# Editing a minibinder against a Trapa 14-3-3 protein

The surface this binder covers is a mostly helical face of a 14-3-3 domain-containing protein from Trapa, where hydrophobic side chains lie among polar and charged ones. The binder has 72 residues and two helices. Every structure and outcome here is computed, with no measured affinity behind it.

Target: MVEAMKSVAKLNFELTVEERNLLSVGFKNVVGARRASWRILSSIEPKEESRGNKINAMRIKEYRQKVESELSNICGDIVSVLDGHLIPSATAGESRIFLL

Starting design: SALEELYEDYEQNMEVIEKLEERIDELEDELEEDPDDEEKKARLRFLKRMLKIFKENSEPPYVKTQELVRNN

Predicted structure:
Amino acid sequence: MVEAMKSVAKLNFELTVEERNLLSVGFKNVVGARRASWRILSSIEPKEESRGNKINAMRIKEYRQKVESELSNICGDIVSVLDGHLIPSATAGESRIFLL
Amino acid sequence: SALEELYEDYEQNMEVIEKLEERIDELEDELEEDPDDEEKKARLRFLKRMLKIFKENSEPPYVKTQELVRNN
Repeated sequence: MVEAMKSVAKLNFELTVEERNLLSVGFKNVVGARRASWRILSSIEPKEESRGNKINAMRIKEYRQKVESELSNICGDIVSVLDGHLIPSATAGESRIFLL
Repeated sequence: SALEELYEDYEQNMEVIEKLEERIDELEDELEEDPDDEEKKARLRFLKRMLKIFKENSEPPYVKTQELVRNN
């Protein structure tokens, strides 16, 4: 029932399959680039700490935190646009978790 | 390599931007012929907002990541 109400609720418009695919790829690319950077930085940060390179570890940590903030802002902006136009639903929390 | 993956993502993102711009141009043309179509207006606003997000974030963070990796 909730799913059916979500489908009917309201879209002032519907996206075409092509438009949905373009947005999906664009989101994955923008978010994916930050996630890839985050994984690399998270891997090398403890290695520098264990080597005693505290200044380098701090520089890596600072940039990792910047990447985290960018990722949070990008995902927040995307979710805000989606909530305003296309995907307001009782399961919005699930969608946001998936997108992260 | 991780750097090749980041560059490939950039090329794909630039392709998405180009195709979104083309779709937006098509919608603007359609709205000139039917200016009262509220559904197309909403769709146009939505696509423009998404395009803005993708363009503002199209540069990947790999230059700084690469610098930090090299010092590791």

Each variant is built on the best design so far and compared with it, and its edits carry forward only if it improves on that design. Edited positions always belong to the binder.

## R to L at position 45, L to P at position 47, K to S at position 64

R45 has no steady partner, L47 touches target E19, and K64 rests on target Y63. The variant is predicted to be very harmful. L45 reaches target H85, but P47 and S64 lose their contacts. Proline may also distort the second helix.

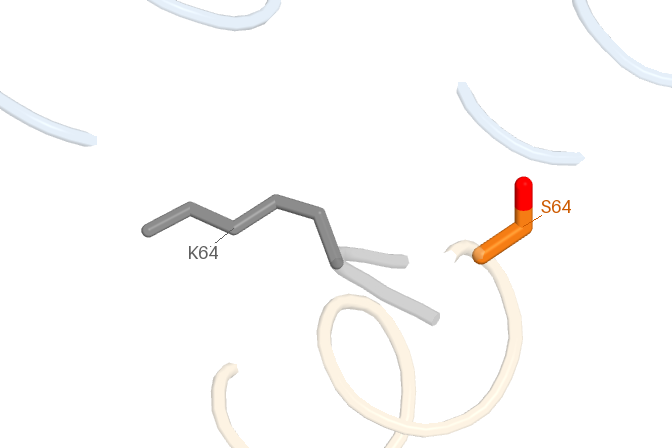
K to S at position 64, with the old binder overlaid on the new pose and no target residue close enough to draw (old side chains are gray, new ones orange, target residues blue). The close-ups each come from a single predicted structure, whose polar contacts are dashed; the text follows the consensus of the predictions, so the two can differ.

## E to D at position 59, N to F at position 72

E59 and N72 form backbone hydrogen bonds with target R34 and R51, respectively, and N72 touches target I44. This pair is predicted to be harmless, though no improvement. F72 spreads across target I44, E48, N56 and I60, perhaps offsetting the loss of those bonds.

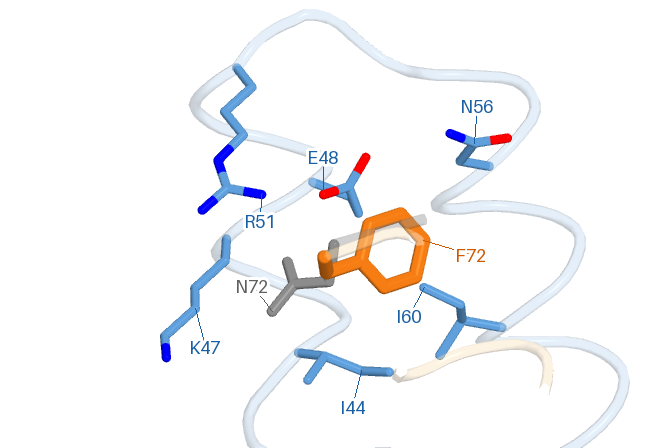
N to F at position 72, near target I44, E48, N56 and I60.

## V to I at position 16, M to I at position 50, F to L at position 54

V16 lies against target L22, V25 and G26; M50 against target L23, V81 and L82; F54 against target L23, G26 and F27. The prediction barely moves. I16 keeps its partners, I50 trades L82 for F27, and L54 loses L23. Staying hydrophobic probably preserves enough packing.

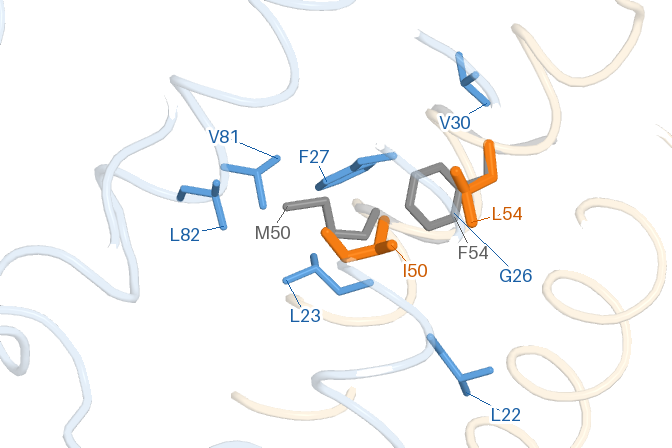
M to I at position 50 and F to L at position 54, beside target L23 and F27.

## R to E at position 23, E to K at position 39, N to Q at position 72

R23 forms a salt bridge with target E19, E39 touches target F13, and N72 meets target I44 and R51. Together the edits are predicted to be helpful, and they carry forward. Q72 lies against target I44 and E48, but K39 only grazes the target and E23 faces E19's like charge. These contacts do not explain the gain.

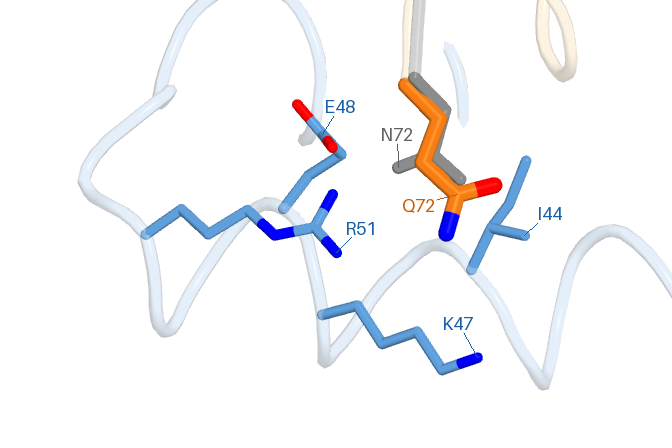
N to Q at position 72, near target I44, E48 and R51.

## L to Y at position 3, F to L at position 46, K to R at position 64

L3 touches target I40, and K64 target Y63. F46 fills a hydrophobic patch that includes target L11, F13, L15, L23 and L82. A large loss is predicted. Y3 and R64 keep their partners, while L46 reaches only target L15, V81 and H85. Thinner packing may contribute, but no edit can be singled out.

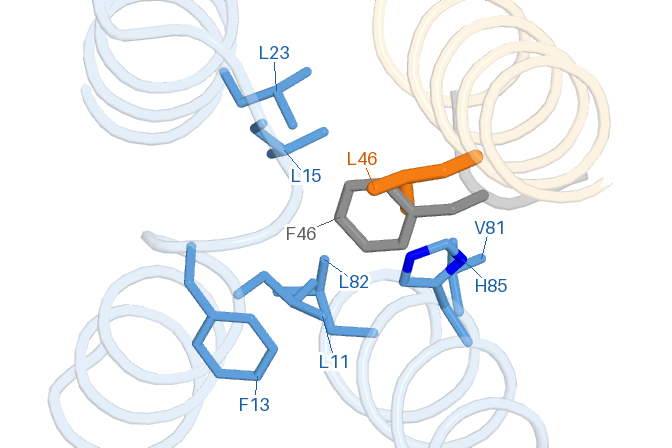
F to L at position 46, among target F13, L15, L23 and V81.

## L to V at position 6, R to W at position 43

L6 sits on target A33 and A36, while R43 touches target F13 and pairs with target E19. These edits are predicted to be very harmful. W43 keeps F13 and hydrogen-bonds to E19, but V6 barely reaches A36. Valine's shorter reach and weaker preference for helices could both matter.

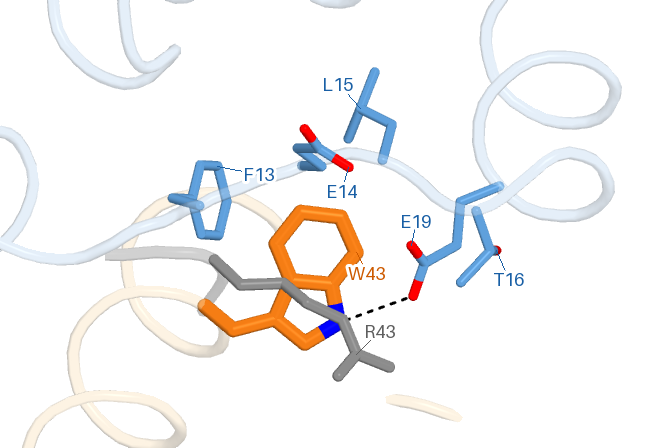
R to W at position 43, beside target F13, L15 and E19.

## R to I at position 49, M to G at position 50

R49 touches target V81 and hydrogen-bonds to target H85; M50 nestles among target L23, V81 and L82. The result is predicted to be harmful. I49 now meets target A4 and M5, and G50 makes scant contact. Glycine probably leaves a cavity and loosens the helix.

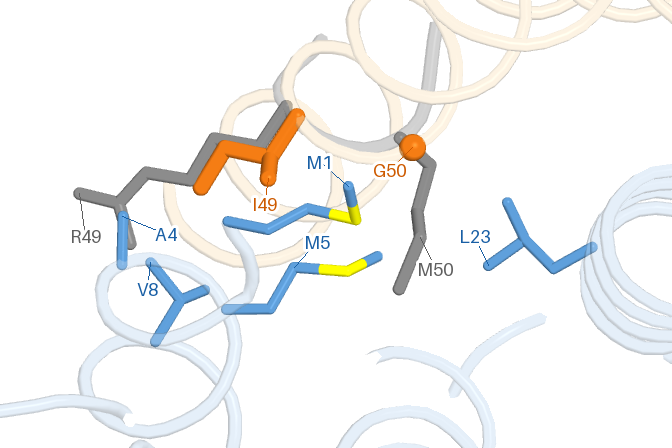
R to I at position 49 and M to G at position 50, with the old binder overlaid on the new pose near target A4, M5 and L23.

## L to F at position 68, Q to N at position 72

L68 fits against target L41, R59, I60 and Y63, and Q72 against target I44 and E48. This change, too, is predicted to be harmful. N72 exchanges I44 for a backbone bond with target R51. F68 keeps the same neighbors, so the cause is unclear, though its ring may fit less comfortably.

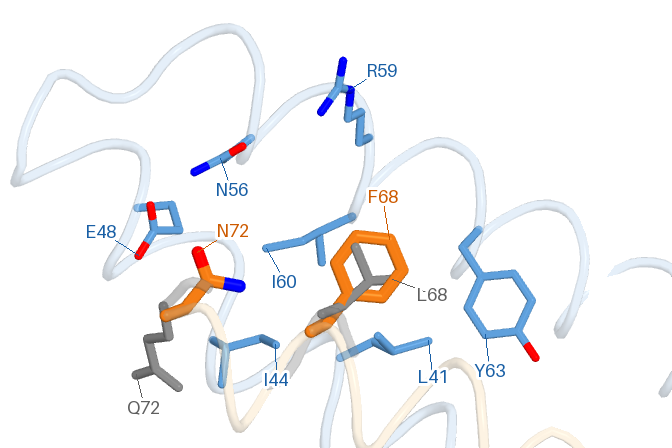
L to F at position 68 and Q to N at position 72, near target L41, E48, I60 and Y63.

## E to D at position 23, R to H at position 43

E23 lies against target E19, with which R43 forms a salt bridge. The prediction marks this variant as very harmful. D23 merely brushes target L22, H43 offers E19 a hydrogen bond instead, and binder A42 loses target F13. The combined loosening may be responsible.

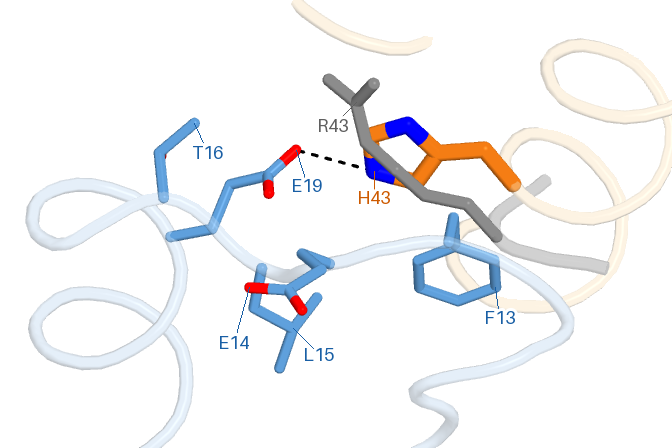
R to H at position 43, beside target F13 and E19.

## D to L at position 9, P to E at position 60

D9 touches target N29, and P60 has no lasting contact. The pair is predicted to be helpful and joins the best design so far. L9 extends over target G32 and A33, whose tiny side chains plausibly welcome a hydrophobic cover. E60 rests on target Y63 and forms a salt bridge with target K66, despite nearby target E70. Either edit could drive the gain.

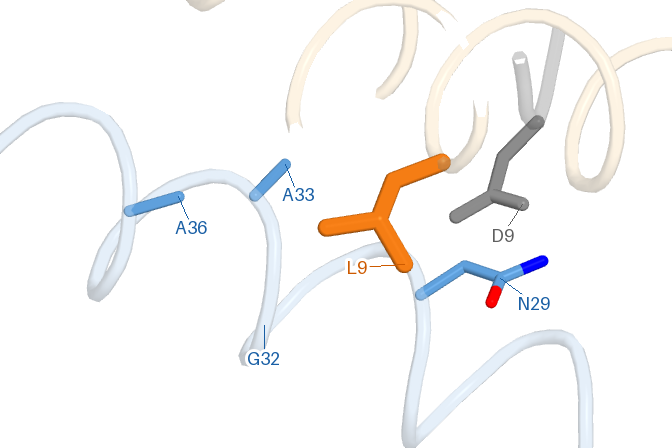
D to L at position 9, against target N29, G32 and A33.

## E to K at position 5, Q to N at position 72

E5 forms a salt bridge with target R39, and Q72 touches target I44 and E48. The swaps are predicted to be harmless, with no gain. K5 loses contact and N72 keeps only E48, suggesting that the bridge is dispensable. Asparagine's tolerance here also points toward F68 as the earlier problem.

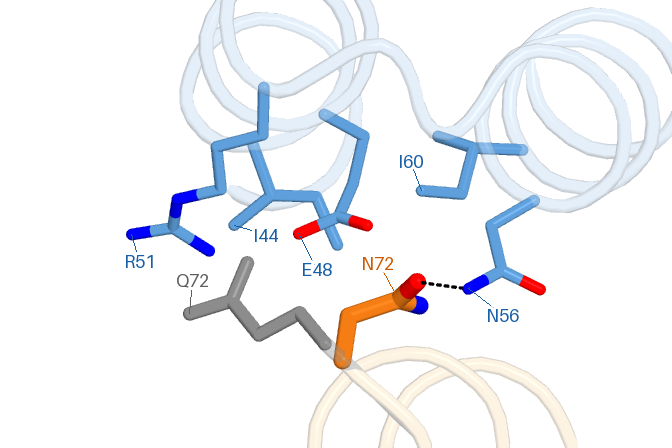
Q to N at position 72, near target I44 and E48.

## E to D at position 60, L to K at position 68

E60 meets target Y63 and K66, while L68 occupies the patch around target L41 and I60. The edits are predicted to be harmful. Shorter D60 loses both partners yet stays near target E70's negative charge. K68 brings a charge among hydrophobic residues, which is probably costly too.

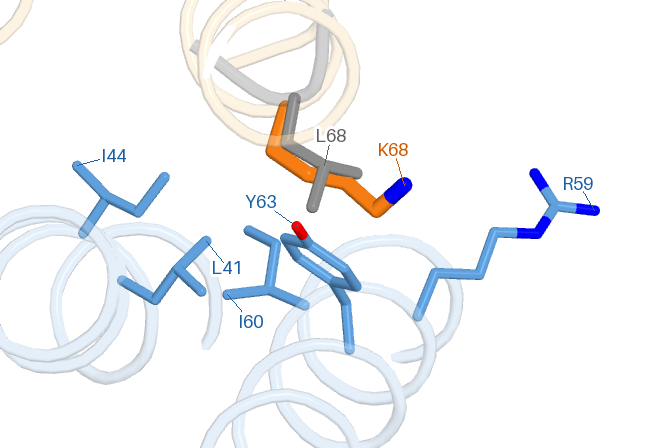
L to K at position 68, among target L41, I60 and Y63.

## E to I at position 11, I to F at position 53

E11 has no steady partner, and I53 touches target D77 and I78. This variant is predicted to be helpful and becomes the best design so far. F53 settles among target F27, V30, V81, I97 and L99, a hydrophobic pocket well suited to a ring. I11 still makes no steady contact, so F53 is the likelier contributor, although the edits are not tested apart.

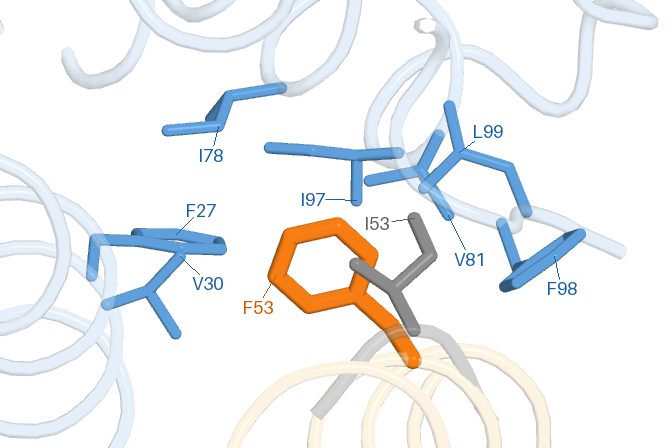
I to F at position 53, among target F27, V30, V81, I97 and L99.

## R to N at position 43, K to M at position 48

R43 meets target F13 and E19; K48 has no regular contact. Little predicted change follows. M48 remains uninvolved, and N43 only skims target E14 and H85. The E19 salt bridge thus looks optional here, and its loss alone is unlikely to explain the earlier setbacks involving position 43.

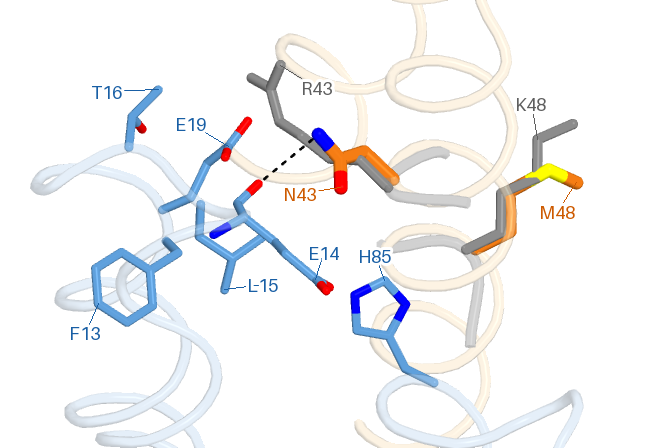
R to N at position 43 and K to M at position 48, with target F13, E14, E19 and H85.

## F to S at position 53, E to K at position 60, V to S at position 69

F53 fills its pocket, E60 pairs with target K66, and V69 grazes target I40 and I44. The combination is predicted to be very harmful. S53 touches only target M1, K60 loses the salt bridge, and S69 remains marginal. An emptied pocket and a reversed charge are both plausible causes.

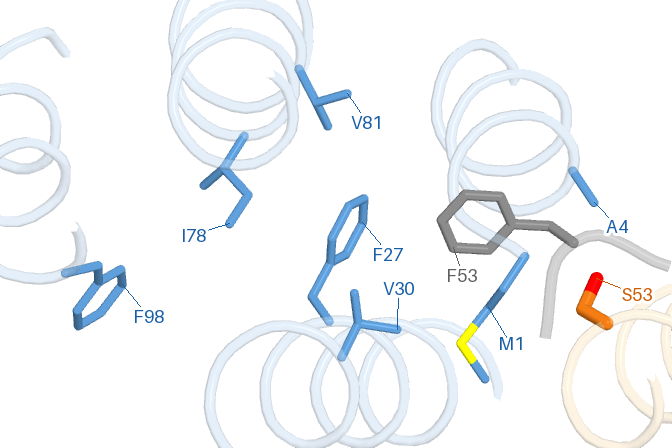
F to S at position 53, near target M1, F27, V30 and V81.

## A to V at position 2, F to L at position 46

A2 touches target I40, and F46 covers target L11, F13, L15, L23 and L82. This time the edits are predicted to be harmless, without improving matters. V2 adds target A36, while L46 retains L15 and L82. Leucine can apparently serve at 46, so its earlier poor showing may reflect the accompanying edits or the different background.

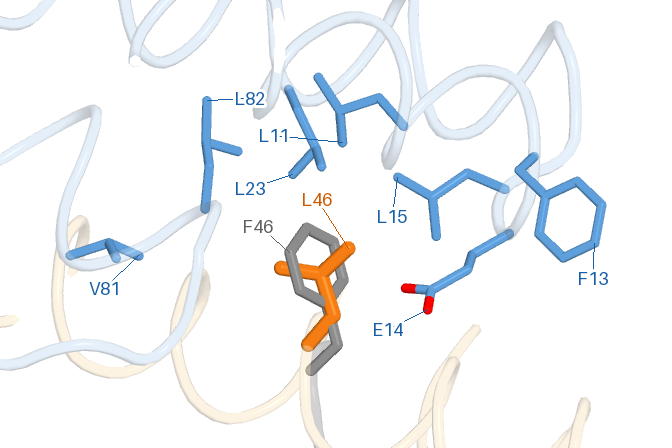
F to L at position 46, beside target F13, L15 and L82.

## P to I at position 61, L to I at position 68

P61 lies on target A33 and R34, and L68 on target L41, R59, I60 and Y63. The variant is predicted to be very harmful. The binder shifts: I61 keeps only A33, and I68 moves to target S37, I40 and L41. Both original shapes may help seat this end.

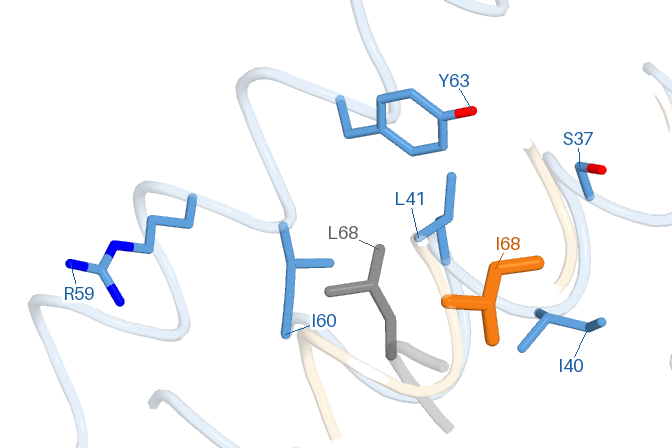
L to I at position 68, near target S37, I40, L41 and Y63.

## What this target wants from a binder

The best design overall carries E23, K39, Q72, L9, E60, I11 and F53. Its modelled interface is confident, and it is predicted to be far better than the start.

Final design: SALEELYELYIQNMEVIEKLEEEIDELEDELEEDPDDEKKKARLRFLKRMLKFFKENSEEPYVKTQELVRNQ

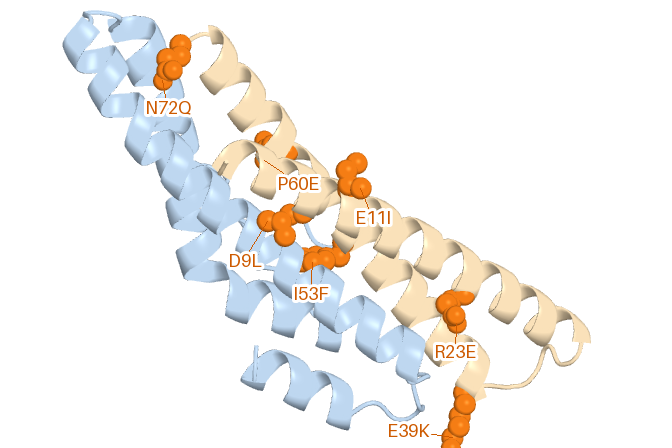
The final complex, with the target pale blue, the binder pale orange and side chains changed from the start as orange spheres.

The predictions favor a hydrophobic core from binder positions 46, 50, 53 and 54, covering target L15, L23, F27, V30, V81 and L82. Phenylalanine suits 53, while the others tolerate leucine or isoleucine in some combinations. Binder L6 and L9 cover the small residues around target A33. Farther along, the favored arrangement has P61 on target A33 and R34, E60 reaching target K66, and L68 against target L41, I60 and Y63. Binder position 72 is more forgiving, and the salt bridges from 5 and 43 appear optional.

Although every edit comes with companions, the predictions argue against tiny side chains at 50 or 53, proline at 47, shortening L6 or E60, reversing the charge at 60, and replacing L68 with phenylalanine, lysine or isoleucine.